Substitutions in a nanobody against a DUF3892 protein

The target is a DUF3892 domain-containing protein from Chloroflexota: MAKKFDGVIEAVRYKNGQITIVRAFERRGATFSDRVLLDRKEFLERLKKGQRYVIGKRTELLASTFEVQEKSVQVLEQNGGEIISTRPDADHDELEQAPVF

The starting nanobody, numbered sequentially along its chain: QVQLQESGGGLVQAGGSLRLSCAASGRTSSIRVMGWFRQAPGKEREFVATVTLSSGRTVYADFVKGRFTLSRDNAKNMVYLQMNSLKPEDTAVYYCGASRFYNLYDGAADVQYWGQGTQVTVSS

Co-folded model of the target and the binder:
Amino acid sequence: MAKKFDGVIEAVRYKNGQITIVRAFERRGATFSDRVLLDRKEFLERLKKGQRYVIGKRTELLASTFEVQEKSVQVLEQNGGEIISTRPDADHDELEQAPVF
Amino acid sequence: QVQLQESGGGLVQAGGSLRLSCAASGRTSSIRVMGWFRQAPGKEREFVATVTLSSGRTVYADFVKGRFTLSRDNAKNMVYLQMNSLKPEDTAVYYCGASRFYNLYDGAADVQYWGQGTQVTVSS
């Protein structure tokens, strides 16, 4: 893990095969937020601004400690639509190791 | 499907220069970033440089230290790596890589398409 992340996705909600909500912790200066819910539009905006999100879980609130996957979440464009994934060969939304809520 | 073809490798004396080219063909409209990686014998493939095709923004590995310049020609679906002040430790197979991602945050793991590689050998 050589790169700093801006957010950690702890869980994801799908509807009709698309991510509609993510539950995340977001960087606030030197610490991270409590849980926030981001809808698809909000999450896409963060990713397109170059904010780096990884999948993981928070292990200690006061230390802002996380257990994270080594793969970053990004946006792909396909036929006028957008796909959210950690895999560059994805053909649909999927954050493979994130629990569904 | 995207195909990448490198060219321009070869043998050069230390201090010399080479210009590598990478041509993309096929369904290139989905490609957002292209770049160069290299692999020396017995080592893992390492990042050299990337360019975001829409903006022309480049990122270089620290070891480049201004010696290499990456450029693009979107009309021809080409990227070029101008390598100057070459050192023997630059000896490697250089691979062109491309991705539908906007960034290669995770290095080689974010690359979707690879070229076959072109050998660069720098003699002392």

All structures and binding changes described here come from computation, and none has been measured.

We begin with V111Y in the binder's CDR3, where Val111 only grazes the target's Pro88. The predicted effect is strongly negative. The variant has no reliable bound pose, perhaps because a large ring disturbs the base of the loop.

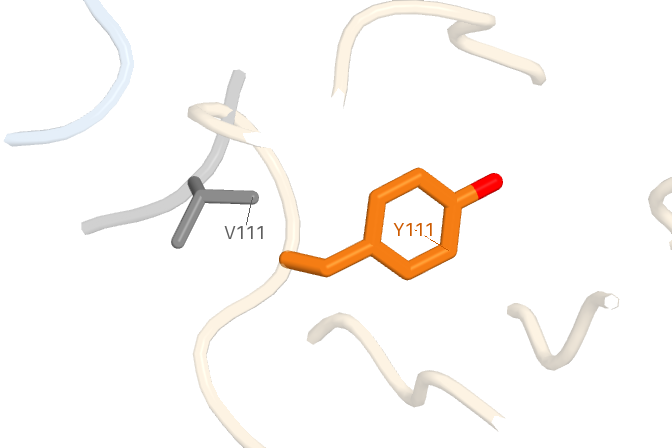
V111Y, with no target residue near enough to draw; close-ups show the old side chain in gray, the new in orange and target residues in blue. These views use one predicted model apiece and draw its polar contacts as dashes; the text goes by what most predictions agree on, which may be fewer bonds.

Next comes R32Y in CDR1. Arg32 forms a salt bridge with the target's Glu77. This substitution is predicted to diminish binding, and the nanobody's placement becomes uncertain. Tyrosine has no positive charge to offer the glutamate, which is the likely cost.

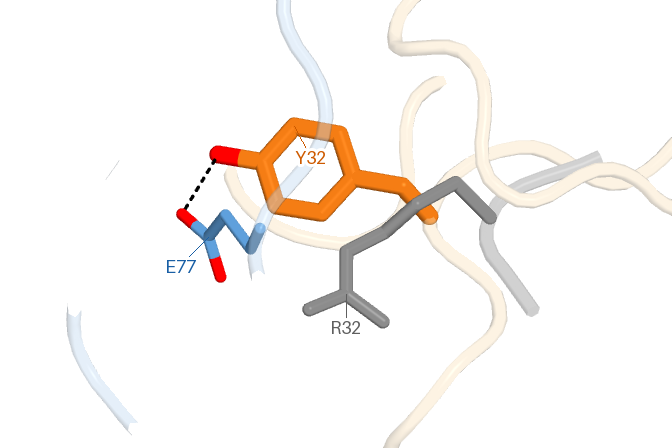
R32Y beside the target's Glu77.

The third step combines R100L, L104S and V111T in CDR3. Arg100 lies against the target's Leu76 and hydrogen-bonds to the backbone of its Ala90, Leu104 has no lasting contact, and Val111 brushes Pro88. Predicted binding falls sharply, with no dependable pose. Leucine cannot make the arginine's hydrogen bond, but any of the three substitutions could be responsible.

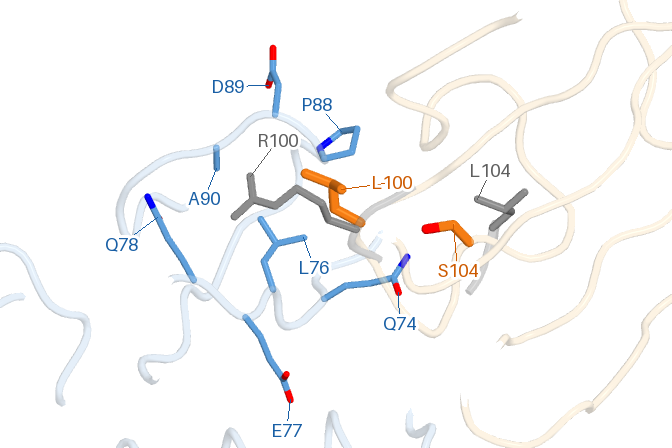
R100L and L104S, overlaid on the earlier pose, near target residues including Leu76, Pro88 and Ala90.

Now consider S99G, at a CDR3 serine that just reaches the target's Pro88. The predicted effect is negative, and no convincing pose emerges. So faint a contact explains little, although glycine may make the loop too flexible.

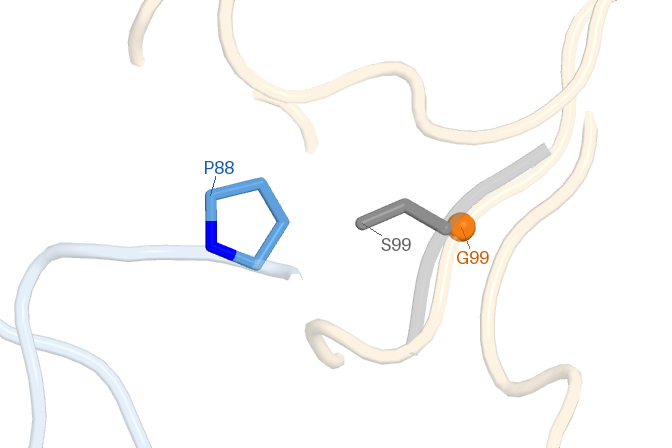
S99G near the target's Pro88.

F101P replaces a CDR3 ring that rests on the target's Gln74, Leu76, Thr86, Arg87 and Pro88. It is predicted to diminish binding greatly, leaving the complex without a reliable pose. Proline probably cannot cover this surface, and it also restricts the backbone.

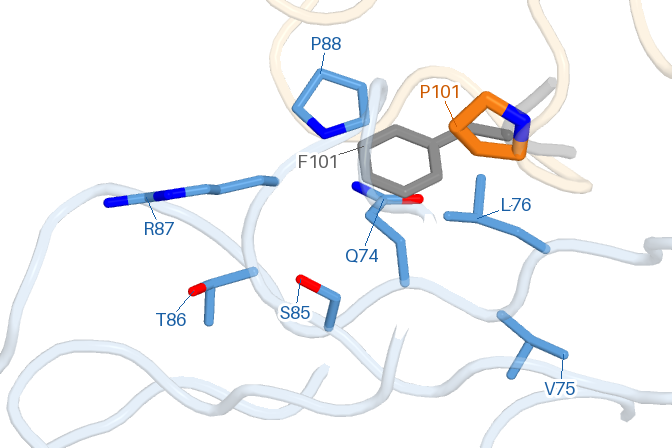
F101P with target residues including Gln74, Leu76 and Pro88.

With V111F we return to the valine at the edge of the target's Pro88. The predicted effect is strongly negative, and the pose is again uncertain. Since phenylalanine fares like tyrosine, aromatic bulk seems a likelier problem than the hydroxyl.

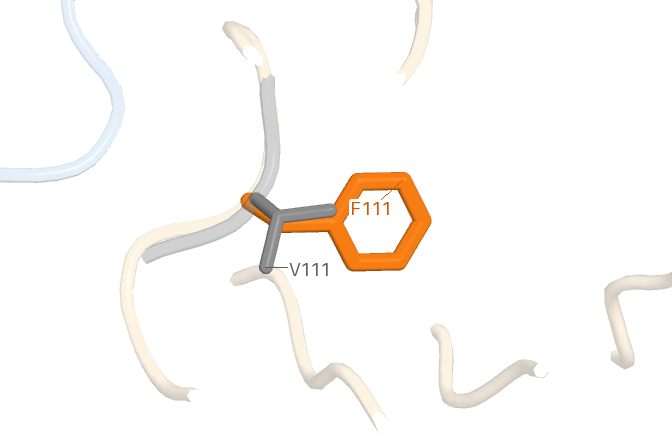
V111F overlaid on the earlier pose, with no target residue near enough to draw.

A108P changes a CDR3 alanine that has no stable contact with the target. It is predicted to boost binding greatly, and becomes the baseline. Pro108 makes no steady contact either, but in CDR2, Thr52 now meets the target's Lys49 and Arg57 meets its Gln51, while the binder's Asn103 loses a backbone hydrogen bond to Gln74. The benefit looks indirect: proline may hold CDR3 in a shape that lets both loops engage.

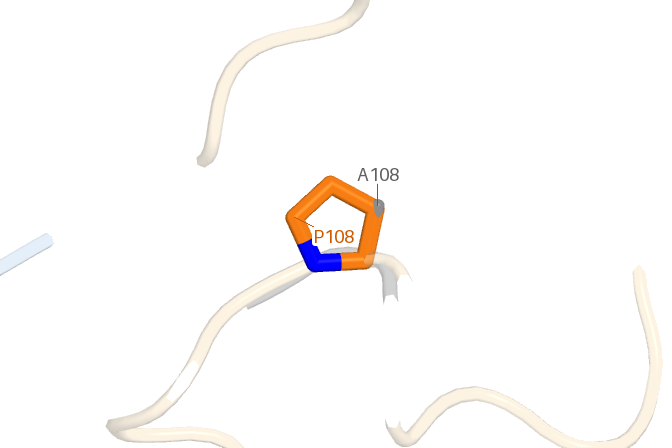
A108P, with the old binder overlaid on the new pose and no target residue near enough to draw.

On this baseline we try F101L, where the phenylalanine now touches the target's Gln74, Leu76 and Pro88. The predicted effect is positive, so Leu101 is carried forward. It keeps Gln74 and Leu76. The binder's Asn103 gains a hydrogen bond to the backbone of the target's Val73, while Arg100 loses one to the backbone of Pro88. A smaller hydrophobic side chain may cover the patch while letting its neighbors settle closer.

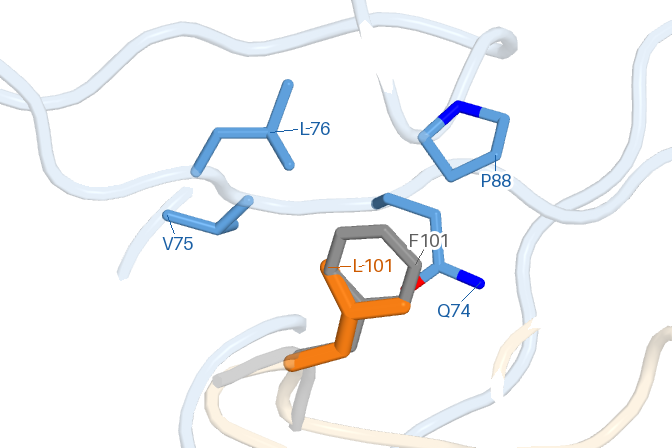
F101L with the target's Gln74, Val75, Leu76 and Pro88.

S55Y takes us to CDR2, where Ser55 sits against the target's Lys49 and hydrogen-bonds to its backbone. This is predicted to diminish binding substantially. Tyr55 lies on Lys48 instead, the binder's Thr52 loses Lys49 and Gly50, and Ser54 loses its bond to the Lys48 backbone. The ring appears to push CDR2 out of place, and new CDR3 contacts do not compensate.

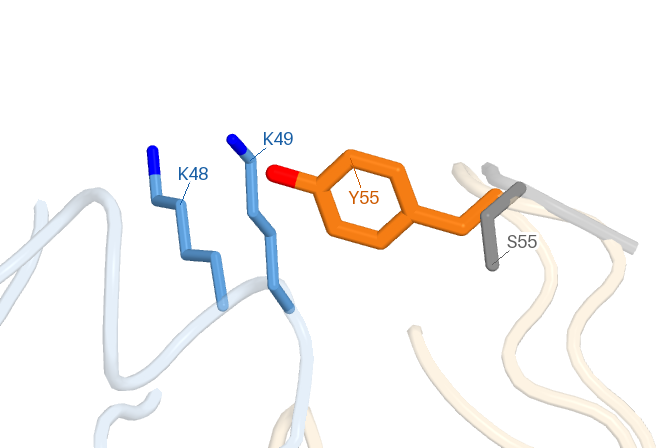
S55Y by the target's Lys48 and Lys49, with the old binder overlaid on the new pose.

The following step joins R32Q, S55Y and L101H. Arg32 pairs with the target's Glu77, Ser55 holds Lys49, and Leu101 covers Gln74 and Leu76. Here the predicted effect is strongly negative. The pose shifts, Gln32 touches Glu77 without a salt bridge, and Tyr55 repeats the CDR2 losses. His101 adds hydrogen bonds to Gln74 and the Pro88 backbone. S55Y could explain the result alone, so we cannot judge the other two.

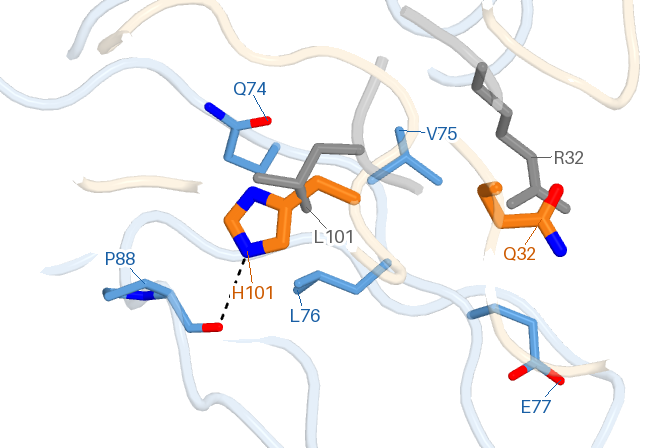
L101H and R32Q with target residues including Gln74, Leu76, Glu77 and Pro88.

S55T adds a methyl group to the serine that bonds to the target's Lys49 backbone. The predicted loss of binding is large, and no trustworthy pose remains. Threonine still has a hydroxyl, which suggests that the site is too tight even for a small branch.

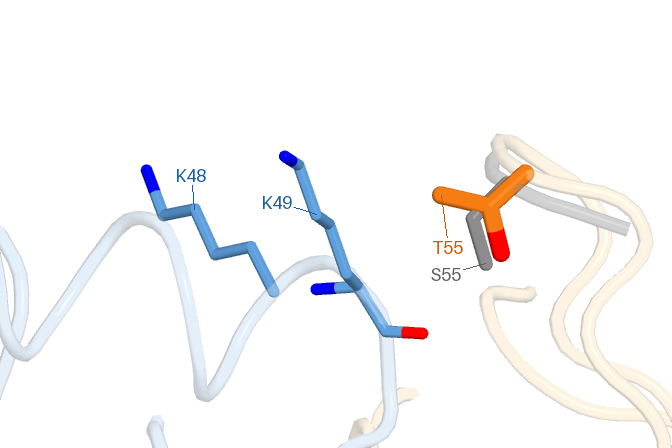
S55T overlaid on the earlier pose, by the target's Lys48 and Lys49.

Now take S30R and V33A in CDR1, together with S54N in CDR2. Ser30 and Val33 have no lasting target contacts, while Ser54 hydrogen-bonds to the backbone of the target's Lys48. The combination is predicted to boost binding, and all three enter the baseline. Arg30 bonds to the Glu77 backbone, Ala33 makes no steady contact, and Asn54 preserves the Lys48 bond. The binder's Tyr105 also trades contact with the target's Lys3 for packing and a backbone hydrogen bond with Ala2, and framework Asp62 meets Lys3. A better fit at the target's N-terminus may contribute, but no single substitution can take the credit.

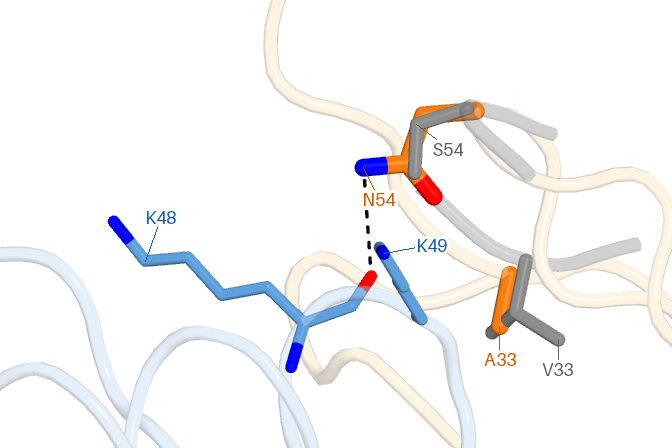
S54N and V33A with the target's Lys48 and Lys49.

S55D puts a negative charge in place of the serine bonded to the target's Lys49 backbone. The predicted effect is strongly negative. The pose moves, Asp55 hardly reaches Lys48, and the binder loses both Thr52's packing and Arg32's salt bridge. Nearby lysines might seem to invite an acid, but a backbone carbonyl needs a hydrogen-bond donor, which may be what the small serine supplies.

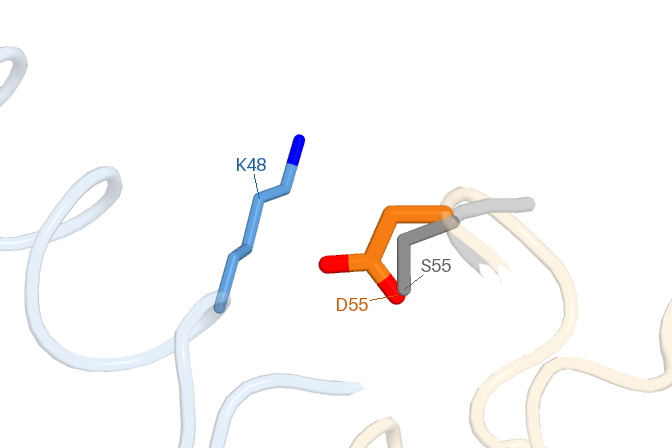
S55D by the target's Lys48, with the old binder overlaid on the new pose.

We turn to Y105E in CDR3. Tyr105 lies against the target's Ala2, Gly50 and Arg52, and hydrogen-bonds to the backbones of the first two. The substitution is predicted to diminish binding. Glu105 retains only the packing on Arg52, and the binder's Asn103 loses its bonds to Val73 and Gln74. Neighboring Asp106 gains a salt bridge with Arg52, but that apparently cannot replace a broad ring spanning several residues.

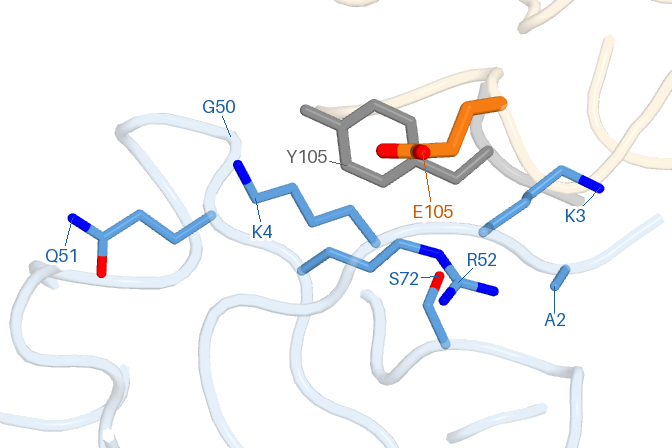
Y105E with target residues including Ala2, Gly50 and Arg52.

N103Q lengthens the CDR3 residue that hydrogen-bonds to the target's Gln74 and Val73 backbone. Predicted binding drops steeply. Gln103 only skims Gly50, Ser72 and Gln74, and the binder's Tyr105 loses its hold on Ala2. The extra methylene probably carries the amide past its partners.

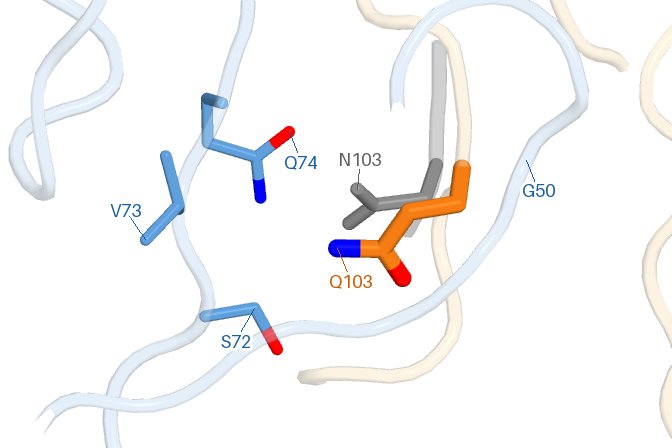
N103Q with the target's Gly50, Ser72, Val73 and Gln74.

R30E reverses the charge of the CDR1 arginine bonded to the target's Glu77 backbone. The predicted effect is neutral, and the baseline keeps Arg30. Glu30 has no stable contact, and the binder's Asp62 no longer packs on Lys3. The Arg30 bond therefore seems dispensable, and is unlikely to explain the earlier gain from three substitutions.

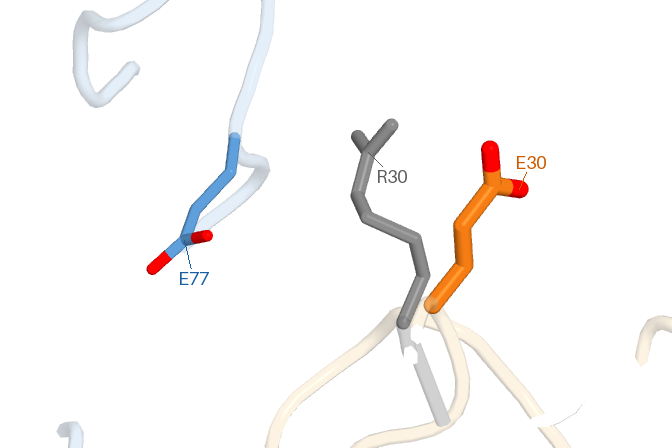
R30E near the target's Glu77.

The best design carries S30R, V33A, S54N, F101L and A108P, and is predicted to bind far better than the starting nanobody, with a confidently modelled interface. Its sequence is: QVQLQESGGGLVQAGGSLRLSCAASGRTSRIRAMGWFRQAPGKEREFVATVTLNSGRTVYADFVKGRFTLSRDNAKNMVYLQMNSLKPEDTAVYYCGASRLYNLYDGPADVQYWGQGTQVTVSS

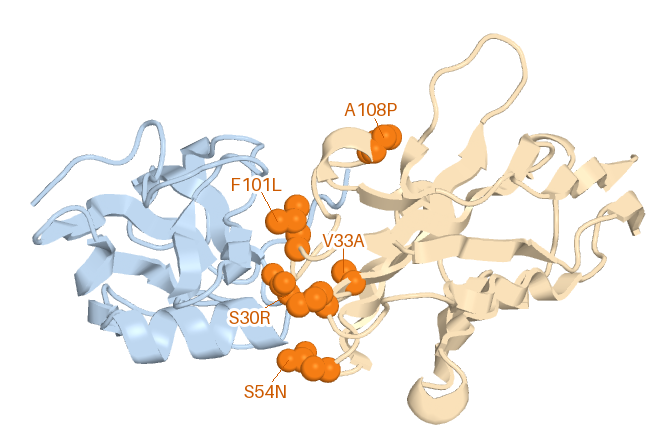
The final complex, with the target in pale blue, the binder in pale orange and side chains that differ from the start as orange spheres.

So what does this target want? Along its stretch from Lys71 to Glu77, the predictions favor leucine at binder position 101 over Gln74 and Leu76, the short amide of Asn103 against Val73 and Gln74, and a positive Arg32 facing Glu77. The binder's Tyr102, Asp106 and Asp110 add hydrogen bonds here, though we have not varied them. At the target's Lys48 to Gly50, they favor a close CDR2 fit with a small serine at position 55, and the ring of Tyr105 bridging the target's Ala2, Gly50 and Arg52. Behind these contacts they favor Pro108, probably for loop shape, while position 30 tolerates either charge.

The predictions argue against tyrosine, threonine or aspartate at 55, aromatic rings at 111, glycine at 99, proline at 101, a longer amide at 103, and giving up either the charge at 32 or the ring at 105.